A tryptophan on one of the target's helices marks this site, amid phenylalanines, tyrosines and aliphatic side chains, with a few basic residues nearby. The target is odorant-binding protein 57d from flies of the melanogaster group, and the binder is a 66-residue helical minibinder. All structures and binding outcomes here are computed predictions, and none has been measured.

Target sequence: MRSNSEFYDPCPHTNGIDEDEAEAVFRDWPAYLSLSSVNRTHKCYVICIFQYYNIVSTSGEITLEKYYDSGVIDEFAVAPKINRCRYEFRKEEDFCERMFAVFNCLRQELLMSS

Starting binder: MKKEERIEFEIDFISRFFFSLGRGKSSESYEEAVKGLYKYVDSKPPSERKIAKKALKALIKELEEE

In silico complex, binder last:
């Protein structure tokens, strides 16, 4: 059983969710991106994880180079969509809502672009 | 221990996100993502590589069993 104070996953404590709720979000990840039940706290939790792994900076910069370089993400398909999605949500002032919307936008565009 | 869990969590969380983007559309996208993840794991520092590879193999087995 994970401890709330463990180094590798500090995000539940930071965002005020208990370990059971965090585990449910993690188990259903990333399907939660499109569910109507996703609230701001869950969005903050997901974005906190992205920050922990240096994918999202505190200023909202998105860095995926290590995943582009390995080929797990197709840079040609993804980078333009990220730029477009960041522009679309640029006026959302809430950090969690904005960044989550960007990744949700990315997921939706990639699912549609088959 | 905590370092090991950090590496395992990264592989699991990030992989699930990117697999979900291609899984419902084509087996080629899935296979490309798997190849990229093994390449990513092989690029990790030696101290992390064995842990990351074990985590990736476990995740792939789980995904194929659905």
């Amino acid at each position: 059983m994970r401890s709330n104070s463990e180094f590798y996953d500090p995000c539940p404590h930071t965002n005020g969710i208990d370990e059971d709720e965090a585990e449910a979000v993690f188990r259903d990840w990333p399907a939660y991106l499109s569910l109507s039940s996703v609230n701001r706290t869950h969005k903050c939790y997901v974005i906190c994880i992205f920050q922990y792994y240096n994918i999202v900076s505190t200023s909202g910069e998105i860095t995926l180079e290590k995943y582009y370089d390995s080929g797990v993400i197709d840079e040609f398909a993804v980078a333009p969509k990220i730029n477009r999605c960041r522009y679309e949500f640029r006026k959302e002032e809430d950090f969690c809502e904005r960044m989550f919307a960007v990744f949700n936008c990315l997921r939706q565009e990639l699912l549609m672009s088959s | 221990m905590k370092k090991e869990e950090r590496i395992e969590f990264e592989i699991d969380f990030i992989s699930r996100f990117f697999f979900s983007l291609g899984r419902g559309k084509s087996s080629e996208s899935y296979e490309e993502a798997v190849k990229g993840l093994y390449k990513y794991v092989d690029s990790k520092p030696p101290s992390e590589r064995k842990i990351a590879k074990k985590a990736l193999k476990a995740l792939i087995k789980e995904l194929e069993e659905e």

The binder's first helix supplies most of the starting interface. Its F13 and F17 meet that tryptophan, target W29, while its F9, F18 and L21 extend the nonpolar face. The second helix rests against the target between K66 and V72. Every mutation is made in the binder, on the running best, which at first is the starting design.

Trial 1 combines E10->R, F13->H and F17->Y in the first helix. E10 pairs with target K66 and hydrogen-bonds to Y53 and Y67; F13 touches target F26, W29, I49 and F50; F17 touches target W29, P30 and F103. Predicted binding after these mutations is weaker. No reliable pose emerges, so charge reversal and added polarity on a nonpolar face are only plausible causes.

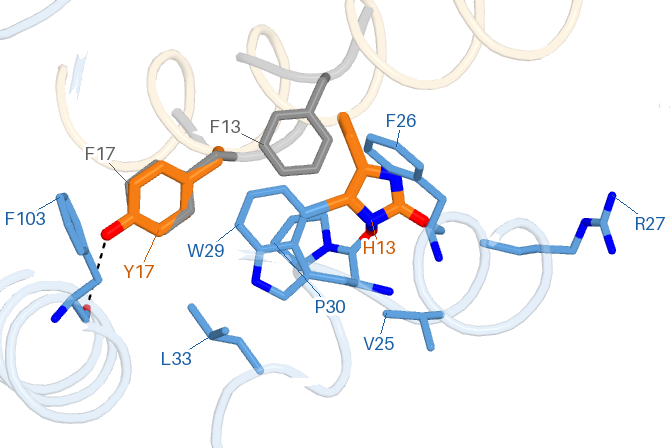
F17->Y and F13->H, with old side chains gray, new ones orange, and target residues, including F26, W29 and F103, blue. Only one of the repeated predictions is pictured each time, with dashes for its possible hydrogen bonds; the text goes by what most predictions agree on, which may be fewer bonds.

Trial 2 makes R6->E, in the first helix against target Y52 and Y53, and R23->D, in a loop with no steady partner. The predicted consequence is greatly strengthened binding, and both mutations are carried forward. E6 adds a hydrogen bond to target Y52, D23 grazes target L111, and binder S20 gains a backbone hydrogen bond with target R107, though binder E10 loses its bond to Y67. A carboxylate may suit the tyrosine hydroxyl, or the loop may benefit from shedding a positive charge near R107.

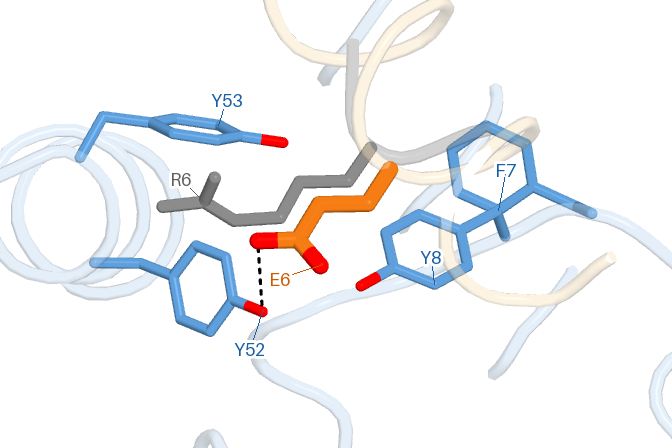
R6->E beside target F7, Y8, Y52 and Y53.

Trial 3 pairs E5->K, at a first-helix position without steady contacts, with K39->N, where the second helix brushes target S70. This variant's modelled binding is weaker than that of the running best. K5 now lies against target Y8 and N39 against S70, added contacts that do not explain the loss.

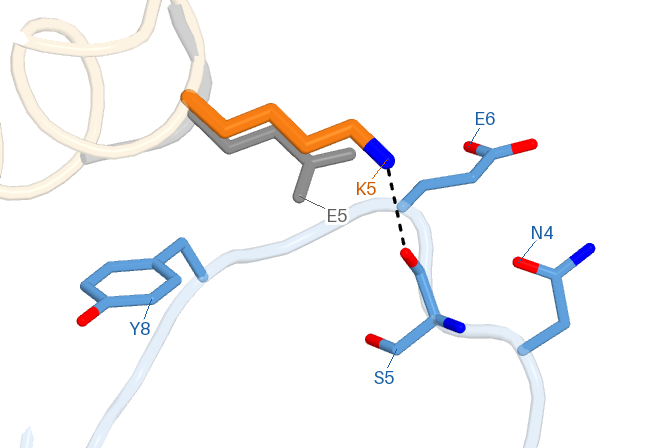
E5->K near target N4 and Y8.

Trial 4 makes E10->R and R16->P. E10 rests on target Y53, and R16 sits near the like charge of target R27. The binder bearing both is predicted to fall far short of the running best, and it cannot be placed with confidence. Proline probably disrupts the main binding helix, although the charge reversal may also hurt.

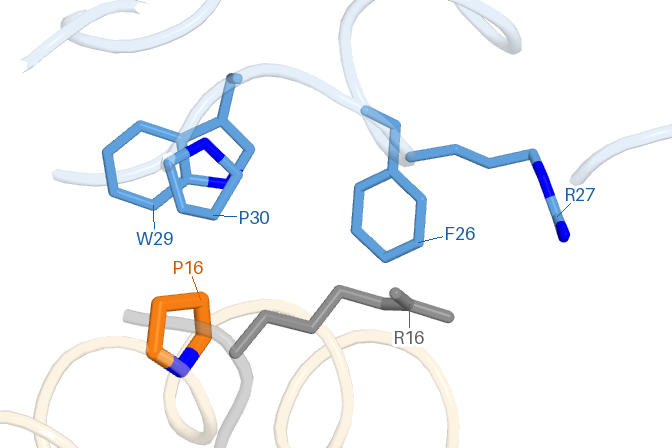
R16->P, laid onto the earlier design's pose, near target F26, R27, W29 and P30.

Trial 5 introduces F13->V, among target F26, W29, I49 and F50, and L21->Y, against target L106, R107 and L110. The computed outcome is a greatly destabilized complex. V13 trades F50 for target Y53, and Y21 loses L106. Valine is probably too short to fill the phenyl ring's place, and tyrosine may fit poorly where leucine sat.

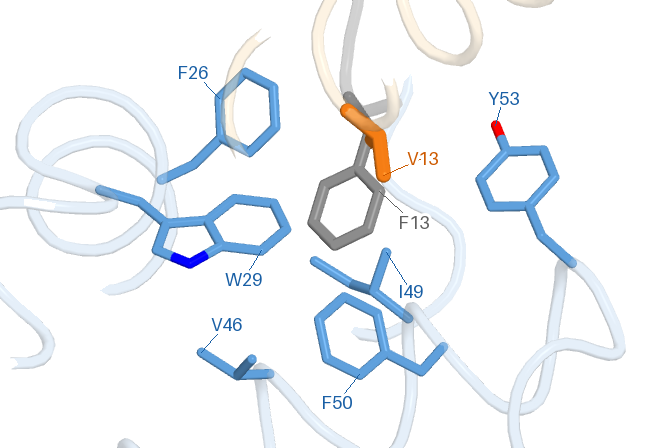
F13->V among target F26, W29, I49 and F50.

Trial 6 joins K2->E, near the binder's N terminus and without a steady partner, to E10->M, beside target Y53. Binding after these mutations is expected to be much weaker. There is no dependable pose to interpret, but losing the acid near target K66 is a reasonable suspect.

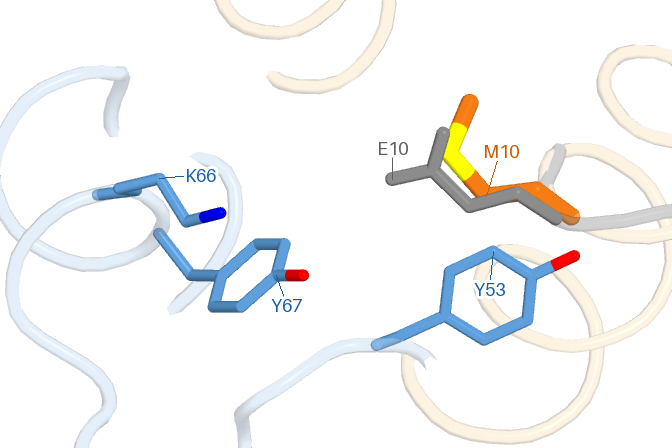
E10->M with target Y53, K66 and Y67.

Trial 7 enlarges two rings through F9->W and F17->Y. F9 contacts target F7, F26, I49 and Y53, and F17 contacts target W29, L33, F50 and F103. The modelled consequence is greatly weakened binding. The binder shifts: W9 loses F7, while Y17 leaves L33 and F50 and hydrogen-bonds to the backbone of F103. The extra bulk or the hydroxyl may unseat the helix, costing more than new hydrogen bonds repay.

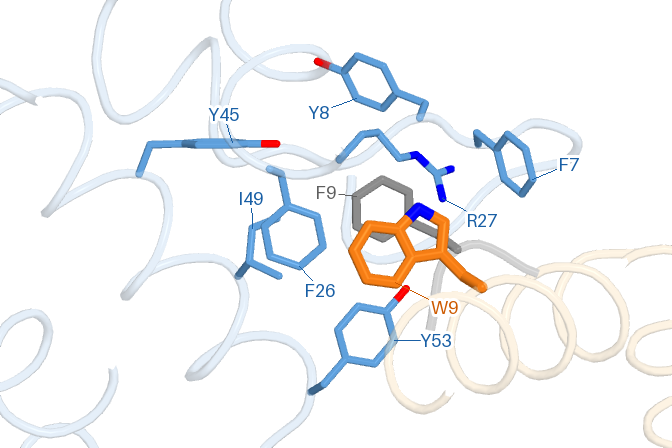
F9->W among target F7, F26, I49 and Y53.

Trial 8 makes D23->M, in the loop skimming target L111, and Y40->M, where the second helix covers target K66, Y67 and S70. For this variant, predicted binding is weaker than that of the running best. M23 reaches target I73, but M40 keeps only Y67, and binder E62 loses a salt bridge to target R27. Either the broad ring or the loop's charge may be missed.

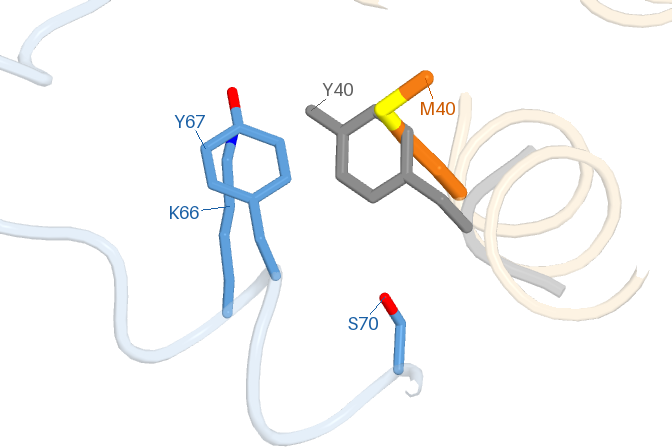
Y40->M against target K66, Y67 and S70.

Trial 9 reverses three first-helix charges with E5->K, E6->R and E8->K. Of these residues, only E6 has steady partners, target Y52 and Y53. The resulting binder is predicted to underperform the running best by a wide margin. R6 retains Y53 but loses Y52, K5 grazes target F7, and K8 stays free. This fits a preference for glutamate over arginine at position 6, though the overall charge change could also matter.

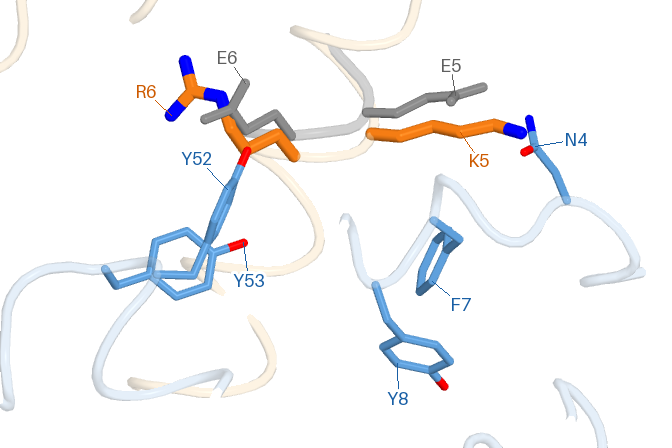
E6->R and E5->K near target F7, Y8, Y52 and Y53.

Trial 10 tests K39->N alone, replacing the lysine that lightly touches target S70. The predicted outcome is a less stable complex. N39 hydrogen-bonds to the backbone of S70, but binder E6 loses its backbone bond with target Y53, and binder E62 its salt bridge with target R27. The local gain seems to cost contacts elsewhere, and this mutation could account for trial 3.

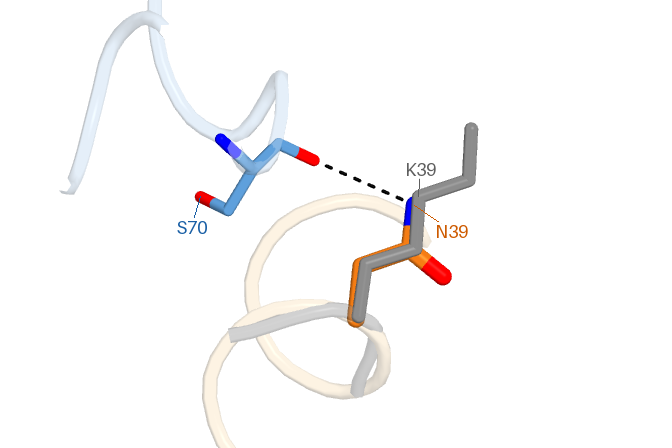
K39->N beside target S70.

Trial 11 adds two hydroxyls through F13->Y and F18->Y. F13 sits in the cluster around target F50, and F18 lies on target Y67, V72 and I73. Computed binding after these mutations is much weaker. The pose is uncertain, but burying a hydroxyl without a partner would plausibly be costly at either position.

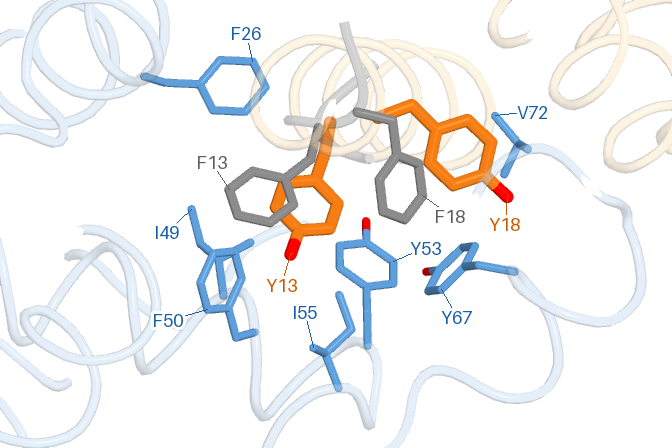
F13->Y and F18->Y with target F26, F50, Y67 and V72.

Trial 12 combines E6->V, F9->L and F17->M, replacing the acid at target Y52 and the rings on target F26 and W29, respectively. The expected consequence is sharply weakened binding. No trustworthy pose results, which suggests that nonpolar character alone cannot replace the shapes and bonds of this trio.

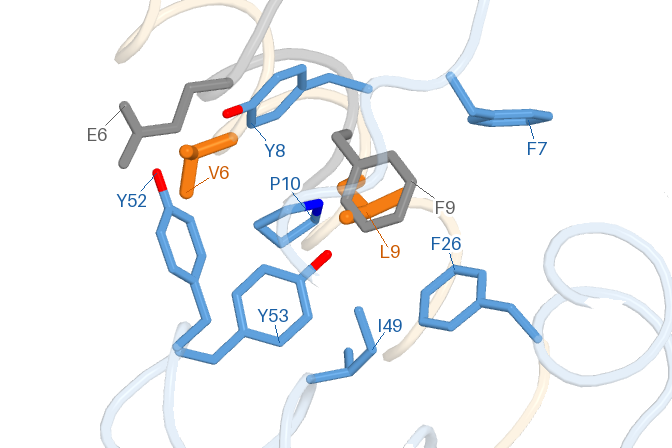
F9->L and E6->V near target F7, F26, Y52 and Y53.

Trial 13 makes E5->K, where there is no lasting contact, and E10->Q, at target Y53. This variant's predicted binding is far weaker than that of the running best. Q10 preserves the Y53 contacts and K5 meets target Y8, but binder Y40 loses target K66. Because glutamine keeps glutamate's shape, charge may be what matters, although the two mutations are not separated.

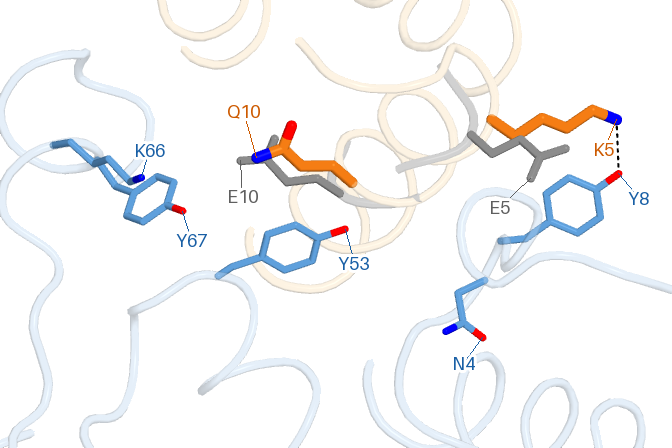
E10->Q and E5->K with target Y8, Y53, K66 and Y67.

Trial 14 brings E32->K and A33->T to the second helix and E65->S to the third. Only A33 reaches the target, just brushing V72. The binder bearing all three is predicted to outperform the running best, and it takes over that role. T33 still only brushes V72 and the other two have no steady partner, so the contacts leave the gain unexplained.

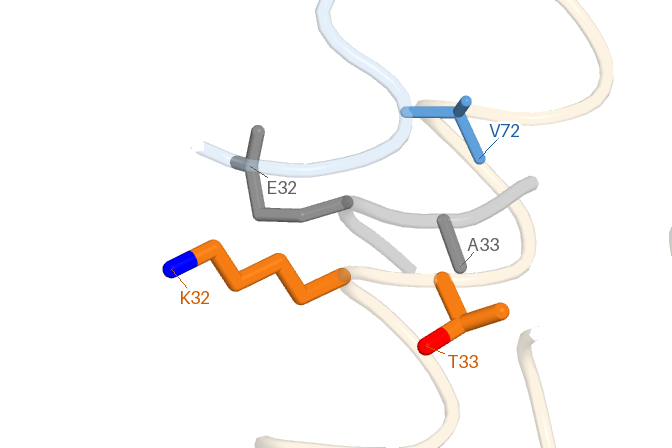
A33->T and E32->K with target V72.

Trial 15 makes F13->I and L21->F. F13 now touches target F26, W29, V46, I49 and F50, and L21 touches target L106, R107 and L110. The modelled outcome is a much less stable complex. F21 adds target I73, whereas I13 contacts only target F26 and Y53. As with valine, a branched aliphatic chain seems unable to reach as deep as the ring.

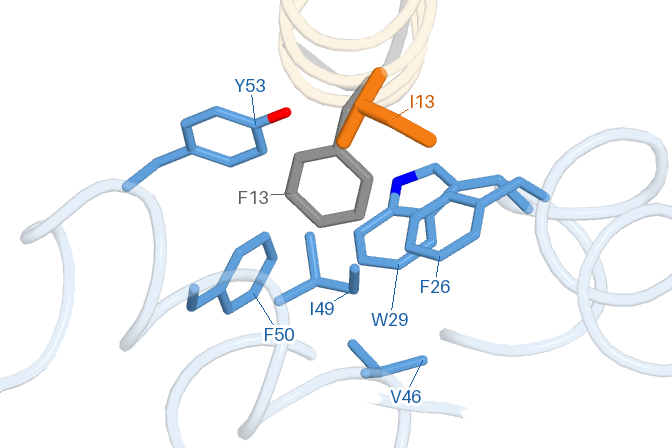
F13->I among target F26, W29, V46, I49 and F50.

Trial 16 pairs L21->F, in the same patch around target L110, with E6->Y, where the glutamate contacts target Y8, Y52 and Y53. Predicted binding after these mutations is about the same, and neither is kept. Y6 lies against Y52 and Y53, and F21 against target I73 and L110. Unless their effects cancel, both rings are tolerated, which points to F13->I as the main liability in trial 15.

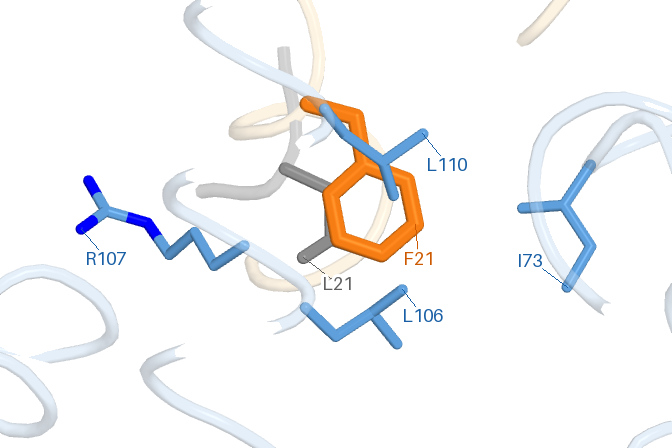
L21->F beside target I73, L106, R107 and L110.

Trial 17 combines F18->Y, on target Y67, V72 and I73; L21->T, on target L106, R107 and L110; and K39->Y, at the edge of target S70. The computed consequence is greatly weakened binding. Y18 loses Y67, T21 loses L106, Y39 remains marginal, and binder F17 leaves target F50 and F103. Added polarity may disturb how this end of the first helix seats.

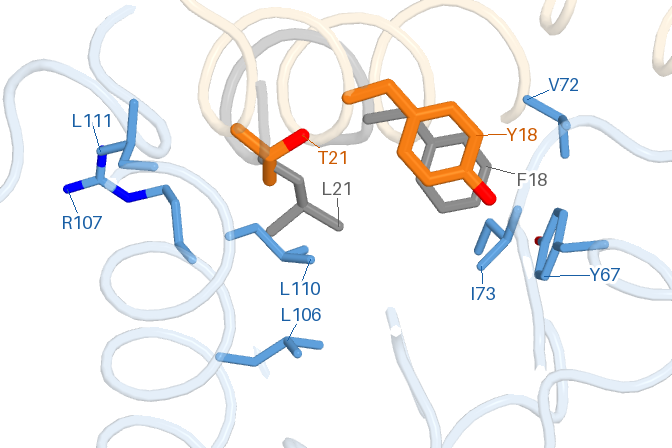
L21->T and F18->Y with target Y67, I73, L106 and L110.

Trial 18 makes the single mutation G22->V at the end of the first helix, where the glycine skims target L111. This variant's predicted binding is stronger than that of the running best, and the mutation is kept. V22 itself still only skims L111, but binder D23 forms a salt bridge with target R107, and binder K25 meets L111 and hydrogen-bonds to the backbone of target L110. Replacing flexible glycine may settle the adjoining loop against the target.

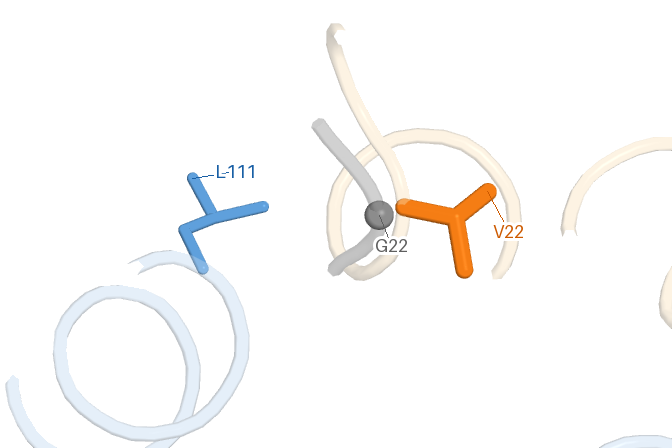
G22->V beside target L111.

Trial 19 makes E6->L, at target Y8, Y52 and Y53, and F17->A, at target W29, F50 and F103. The expected outcome is a strongly destabilized complex. L6 adds target P10 but loses the hydrogen bond to Y52, and A17 retains only W29. The space vacated by the ring is the likelier cause, though it is not isolated.

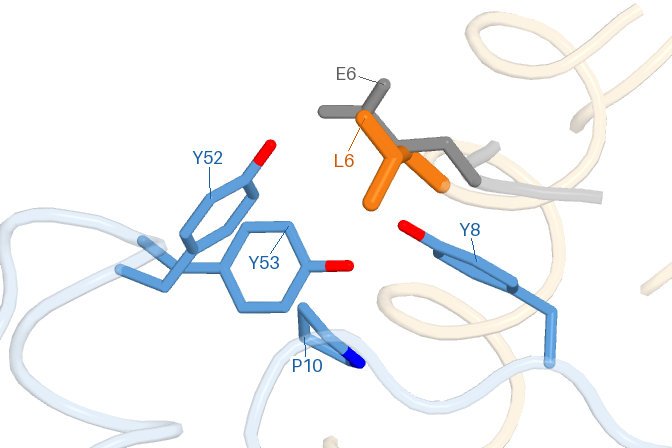
E6->L near target Y8, P10, Y52 and Y53.

The best design overall is that of trial 18, carrying R6->E, G22->V, R23->D, E32->K, A33->T and E65->S. It is predicted to bind far better than the start, with a confidently modelled interface.

Final binder: MKKEEEIEFEIDFISRFFFSLVDGKSSESYEKTVKGLYKYVDSKPPSERKIAKKALKALIKELESE

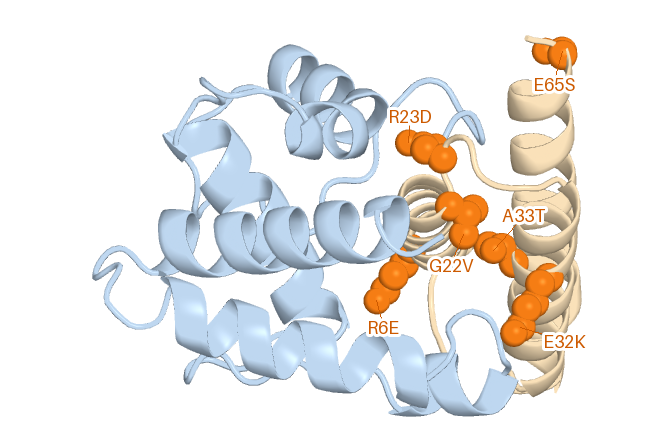
The whole final complex, with the target pale blue, the binder pale orange, and side chains that differ from the start as orange spheres.

The predictions favor a helix that presents phenylalanines at binder positions 9, 13, 17 and 18 to the nonpolar surface formed by target F26, W29, I49, F50, I73 and F103. Every variant that shrinks, enlarges or adds polarity to these rings fares worse, although each carries more than one mutation. Position 21 suits a sizeable nonpolar side chain, leucine or apparently phenylalanine, and tyrosine at 40 covers target K66 and Y67.

Around this core, the predictions favor glutamate at binder position 6 for target Y52, with tyrosine a possible alternative, glutamate at 10 near target Y53 and K66, and aspartate at 23 facing target R107. Single mutations support valine over glycine at 22 and lysine over asparagine at 39. The changes to avoid are added positive charge early in the first helix, proline within it, and new hydrogen bonds gained at the expense of the aromatic packing.